# Substitutions in a minibinder against a RepL domain-containing protein

The target was a plasmid replication protein RepL domain-containing protein from unclassified Candidatus Bathyarchaeota, and its sequence may represent a single domain: MKVLVRRSGREAQRIIRDIAVLIRNTTWKCGRMERLVVNYLQRQLQRCGRAQTPVKDMLQYFKLSGKQKSEFFEAIKRLEKRHIIKIKEF

The starting design was a helical minibinder of 91 residues: DEEVLRLLEELVRRARSKGLKEMYEYSSRAYNIIKQGVTRENAERALNVLESFVKEYPDFVAEAISSGEGIEPYMALNRAMNSIENFLESQ

Predicted complex (target, then binder):
């Protein structure tokens, strides 16, 4: 029923709206961009007791452009594959 | 070393007291590996066991963080895993 046919541009924009949740507070064997993401989520946990944030908020906070934006999304994928973060649909 | 063993022992105790059967079983396996010796090989094996728990039960971990309540077994898991990672990094 709620299975939407993939829409190219809107699916990418929807990933930006998704929520990143920190599962493990670790930076072990993480690259630079991965560490930035984990540290950002750790600060959210300390500020409001919830280690989660819209993905777009991190993208805007880091002021990424060009290749750095691509590296950010690759870092998100690697963190999710390692179960360090979880991506929740908005 | 003694910190890794201590934190694993606490994790096992908390998982048992909260009736978290799967967390108890995985943490017990990791603890028993480390009890044989706090070595690089045993630390890698123990960490792999705990990472398998996180992989197989990701919603439980995420919900514990999101709730903000009753998260002590998760905090013990995180401390134990981090201590193993710190040990491996110091090798």
């Amino acid at each position: 029923m709620k299975v939407l046919v993939r829409r190219s541009g809107r699916e990418a924009q929807r990933i930006i709206r998704d929520i990143a949740v920190l599962i493990r507070n670790t930076t072990w064997k993480c690259g630079r961009m991965e560490r930035l993401v984990v540290n950002y989520l750790q600060r959210q946990l300390q500020r409001c007791g919830r280690a989660q944030t819209p993905v777009k908020d991190m993208l805007q906070y880091f002021k990424l452009s060009g290749k750095q934006k691509s590296e950010f999304f690759e870092a998100i994928k690697r963190l999710e594959k390692r179960h360090i973060i979880k991506i929740k649909e908005f | 070393d003694e910190e890794v063993l201590r934190l694993l022992e606490e994790l096992v105790r908390r998982a048992r007291s909260k009736g978290l059967k799967e967390m108890y079983e995985y943490s017990s396996r990791a603890y028993n590996i480390i009890k044989q010796g706090v070595t690089r090989e045993n630390a890698e094996r123990a960490l792999n066991v705990l990472e398998s728990f996180v992989k197989e039960y990701p919603d439980f971990v995420a919900e514990a963080i999101s709730s903000g309540e009753g998260i002590e077994p998760y905090m013990a898991l995180n401390r134990a895993m981090n201590s193993i990672e710190n040990f491996l990094e110091s090798q």

The site centered on a target loop bearing I23, R24, N25, T26 and W28. From binder helix 3, L47 lay against target W28, K55 against target H83, and V61 and I65 against target I23, while D59 formed a salt bridge with target K86. Helix 4 met the loop through Y74, N78, M81, N82, E85 and L88.

All structures and effects on binding described here are computed estimates, and none was measured. A script chose the substitutions, making each variant from the best design so far.

## Contacts with the target loop

A62G removed a methyl group from binder helix 3 that had only grazed target I23 and K86. The substitution likely left complex formation unaffected, and alanine was kept. The variant could not be placed reliably on the target, so its contacts offered no explanation.

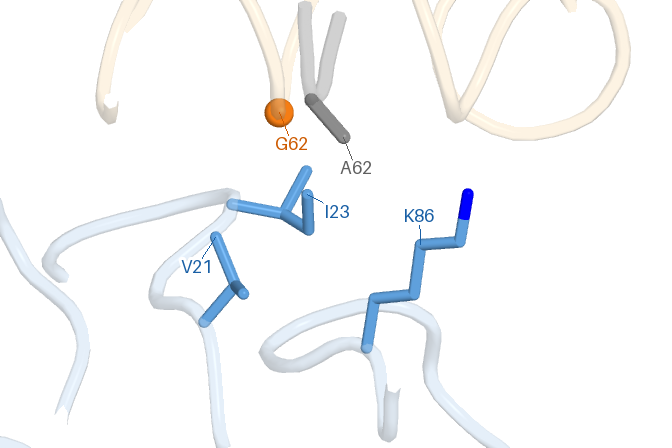
A62G beside target V21, I23 and K86, with the old side chain in gray, the new one in orange and target residues in blue. Dashes in these pictures mark polar contacts in a single prediction; the text goes by what most predictions agree on, which may be fewer bonds.

N78D altered a helix 4 asparagine that hydrogen-bonded to target R24 and the backbone of target N25. The variant was expected to bind more tightly than the starting design and was carried forward. Aspartate kept the backbone bond and rested against N25. A negative charge near R24 plausibly helped, although this model showed no direct bond between them.

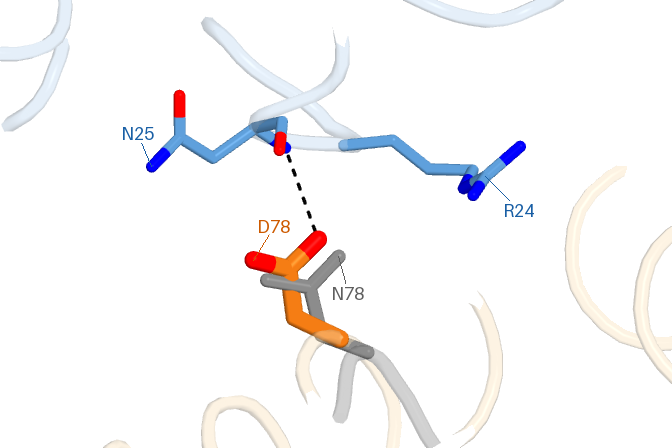
N78D with target R24 and N25.

E89F placed an aromatic ring near the binder's C-terminus, where glutamate had lain against target W28. Predicted binding was impaired, and no dependable pose emerged. This end of helix 4 may suit a flexible polar side chain better than a rigid hydrophobic one, even beside a tryptophan.

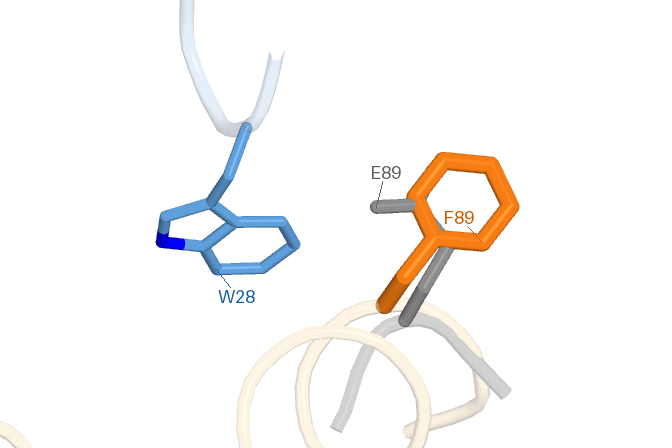
E89F with target W28.

L88V shortened the neighboring binder residue, which also leaned on target W28. For the binder carrying it, modelled association was disfavored relative to the best design so far. Valine still touched W28, so the cost may have come from its β-branched shape, which is less suited to a helix.

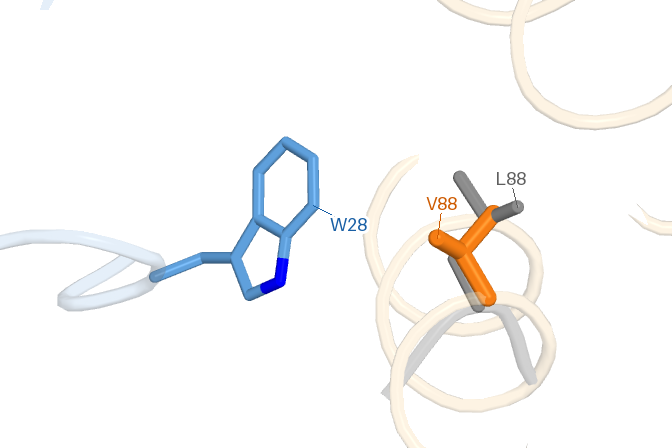
L88V with target W28.

## Helix 3 opposite target R24 and H83

V54D introduced a charge where the binder's valine lightly touched target I23, R24 and H83. When binding was computed, the substitution hurt it severely, leaving no trustworthy pose. Despite the nearby arginine, the position probably required a nonpolar side chain, since a partly buried carboxylate gives up favorable interactions with water.

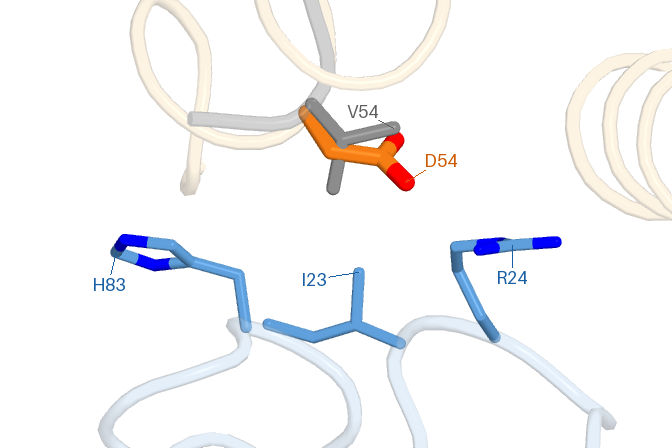
V54D laid onto the earlier design's pose, with target I23, R24 and H83.

K55M replaced the binder lysine resting on target H83 with an uncharged side chain of similar length. Here the prediction was for looser binding. Methionine maintained the H83 contact, so the contacts did not explain the loss, although a preference for a polar residue was possible.

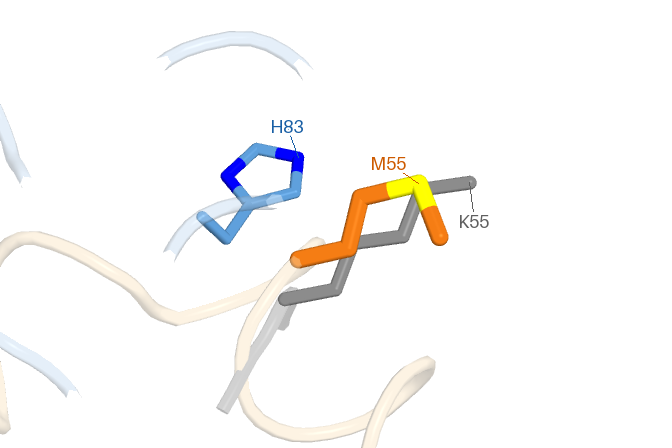
K55M with target H83.

E51Y put a large ring in place of a helix 3 glutamate that just reached target R24. It likely disfavored complex formation to a large degree, and the variant's placement was uncertain. Lost attraction to the arginine or crowding by the ring could have been responsible. Sparse contact was evidently no guarantee that a position was free to change.

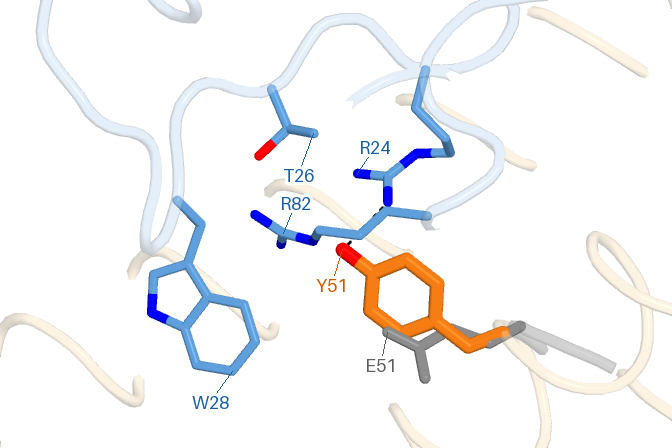
E51Y with target R24, T26, W28 and R82.

## Helix 4 along the backbone of target N25

E51L and D78P were introduced together, replacing the binder glutamate near target R24 and the aspartate bonded to the backbone of target N25. The variant was expected to bind far less tightly than the best design so far, and it yielded no reliable complex. Proline cannot supply that side-chain hydrogen bond and tends to distort helices, while leucine removed a charge near R24. Either substitution or both could have done the damage.

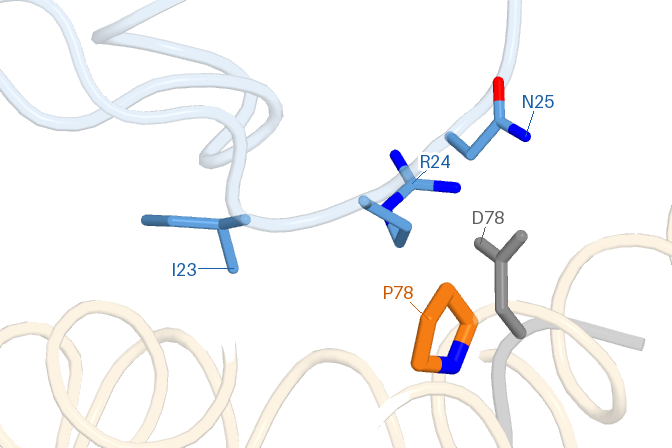
D78P with target I23, R24 and N25.

N82S shortened another helix 4 residue that hydrogen-bonded to the backbone of target N25. In terms of predicted binding, the variant was impaired. Serine made only glancing contact with N25, presumably because its hydroxyl could not reach as far as the amide had.

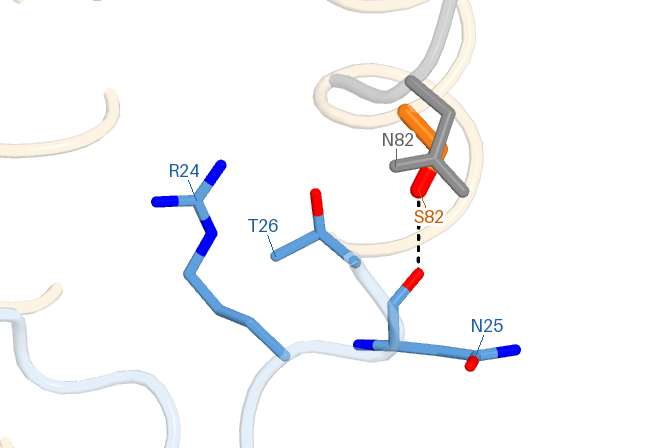
N82S with target R24, N25 and T26.

## The periphery

E22K in binder helix 2 and E72S in helix 4 together replaced glutamates that had no persistent contact with the target. Modelled association was on par with the best design so far, and the pair was not retained. Neither new residue engaged the target. Binder Y74 lost its packing and backbone hydrogen bond with target I23, which suggested that these interactions were dispensable.

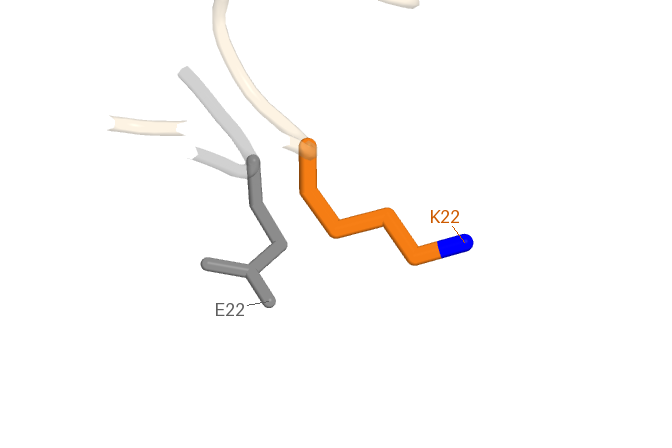
E22K, with no target residue close enough to be drawn.

S66G removed a helix 3 side chain that likewise lacked a steady partner on the target. The substitution neither helped nor hurt computed binding, so serine stayed. Glycine brushed target R50, and binder Y74 again let go of target I23 without evident cost.

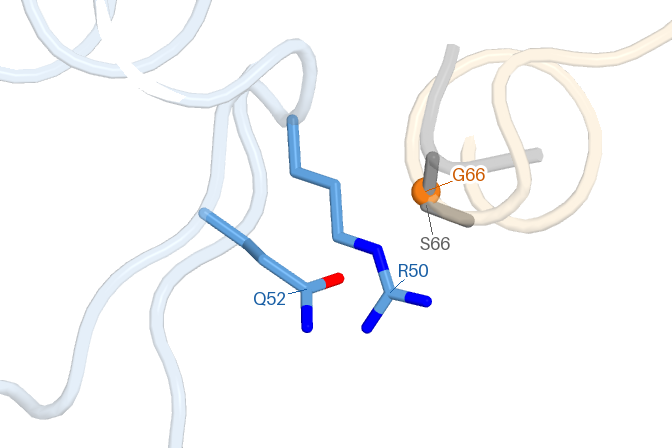
S66G with target R50 and Q52.

## Both helices around target R24

D78H exchanged the binder aspartate bonded to the backbone of target N25 for an imidazole ring. This likely disfavored complex formation strongly, and no pose could be assigned with confidence. Histidine is bulkier than either asparagine or aspartate and lacks a negative charge, so the position appeared to call for a compact, preferably acidic, hydrogen-bonding group.

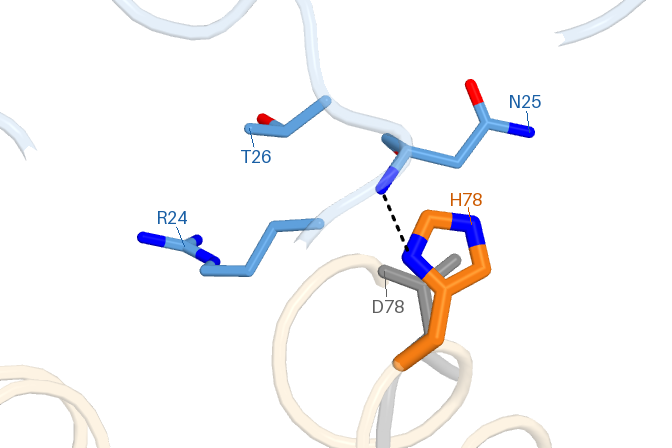
D78H with target R24, N25 and T26.

V54I added a carbon to the helix 3 valine that skimmed target I23, R24 and H83. The variant was expected to bind more tightly and became the best design so far, with N78D already in place. Isoleucine settled against R24 and H83. Taken with V54D, this suggested a small gap best filled by a nonpolar group.

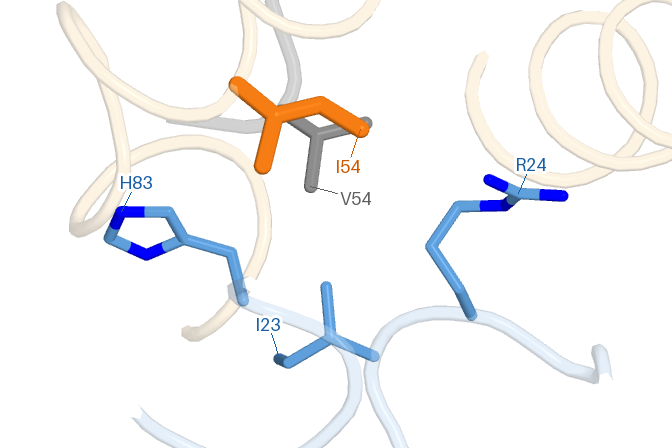
V54I with target I23, R24 and H83.

E85M replaced a helix 4 glutamate that formed a salt bridge with target R24, hydrogen-bonded to target T26 and lay against target W28. Predicted binding was greatly impaired, and the geometry of the complex was unresolved. Methionine could in principle preserve the packing but neither polar interaction, which pointed to the carboxylate as the important feature.

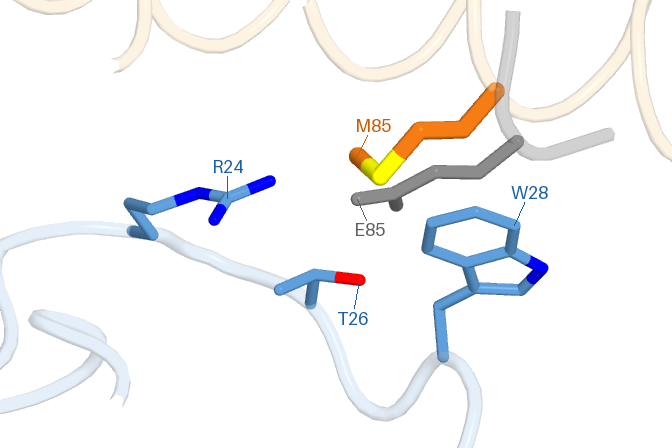
E85M with target R24, T26 and W28.

N82E lengthened and charged the binder asparagine, which at this stage bonded to both target R24 and the backbone of target N25. For this binder, modelled association was heavily disfavored relative to the best design so far, with no credible pose. Since serine had also fared poorly, the site probably depended on the reach and hydrogen-bonding pattern of asparagine. Proximity to R24 did not by itself make an acid favorable.

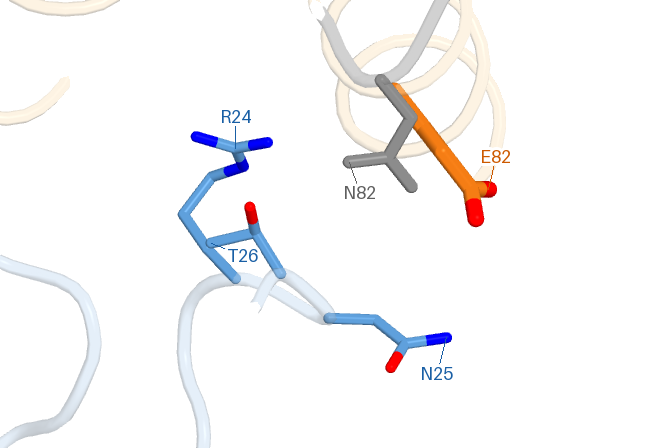
N82E with target R24, N25 and T26.

## Target I23, H83 and W28

K55E and I65K jointly altered binder helix 3, where lysine had touched target H83 and isoleucine target I23. The pair helped computed binding, and both were carried forward. E55 remained against H83, while K65 hydrogen-bonded to the backbone of I23 and formed a backbone-to-backbone bond with target A51. Binder S66 also came to rest on target V21, and binder I71 on target L45. The broader interface may explain the gain, but neither substitution was tested alone.

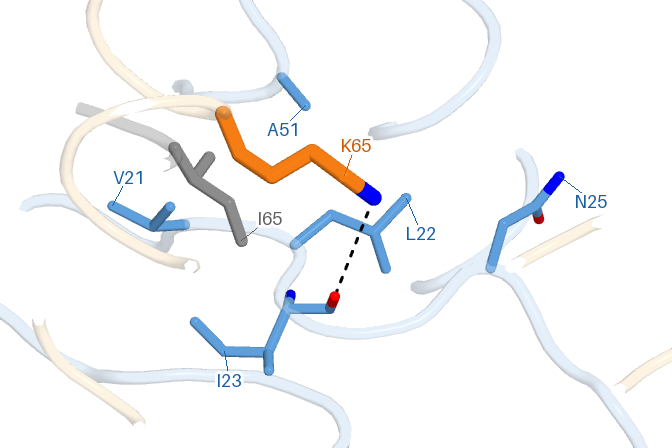
I65K with target V21, L22, I23, N25 and A51.

P58I replaced a proline in binder helix 3 that had only marginal contact with target I23. The prediction in this case was for much tighter binding, and the substitution was kept. Isoleucine packed against both I23 and target H83. It probably filled the space between them, and restoring a backbone amide hydrogen may also have steadied the helix.

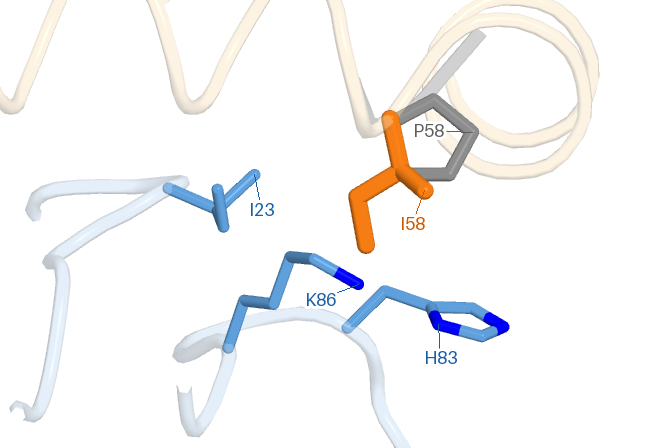
P58I with target I23, H83 and K86.

L88E put a charge in place of the helix 4 leucine lying on target W28. It likely left complex formation unaffected, and leucine was retained. Glutamate scarcely met W28, and binder K65 lost a contact with target L22. Close hydrophobic packing at position 88 therefore seemed unnecessary, consistent with the valine penalty arising from shape or helix preference.

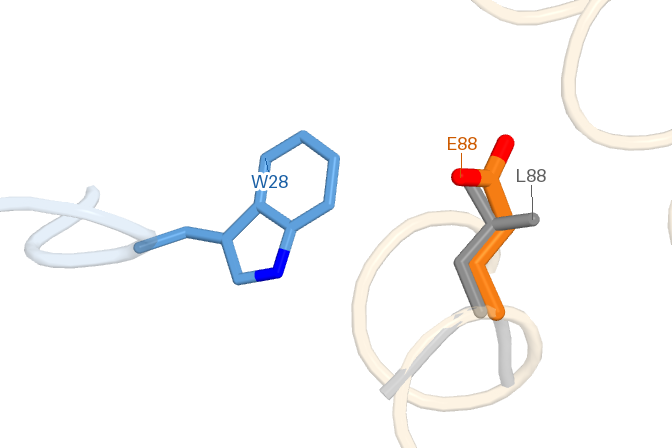
L88E with target W28.

## The interface as a whole

The best design overall combined V54I, K55E, P58I, I65K and N78D, and was predicted to bind far better than the starting design, with a confidently modelled interface.

Its sequence was: DEEVLRLLEELVRRARSKGLKEMYEYSSRAYNIIKQGVTRENAERALNVLESFIEEYIDFVAEAKSSGEGIEPYMALDRAMNSIENFLESQ

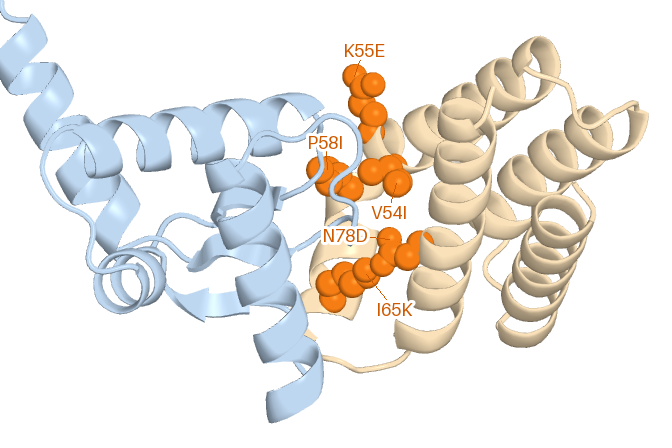
The final complex, with the target in pale blue, the binder in pale orange and side chains that differ from the start as orange spheres.

The predictions favored a closely matched polar face on binder helix 4. In the final model, D78 and E85 formed salt bridges with target R24, N82 hydrogen-bonded to it and M81 lay against it. D78 and N82 also bonded to the backbone of target N25, and E85 to target T26. Binder L47, E85, L88 and E89 surrounded target W28, with E89 contributing a hydrogen bond.

On binder helix 3, they favored isoleucines at 54 and 58 against the surface formed by target I23, R24 and H83. E55 and K65 were favored as a pair, alongside the unvaried contacts of V61 with target I23 and D59 with target K86. Glutamate was preferred at 51 despite its slight contact.

The changes to avoid in the binder, according to the predictions, were an acid at 54, a ring at 51, 78 or 89, methionine at 55 or 85, valine at 88, and a shorter or acidic residue at 82. Overall, the modelled target preferred nonpolar bulk beside its I23 and H83, and acidic or amide side chains of the appropriate length along its loop from R24 to T26.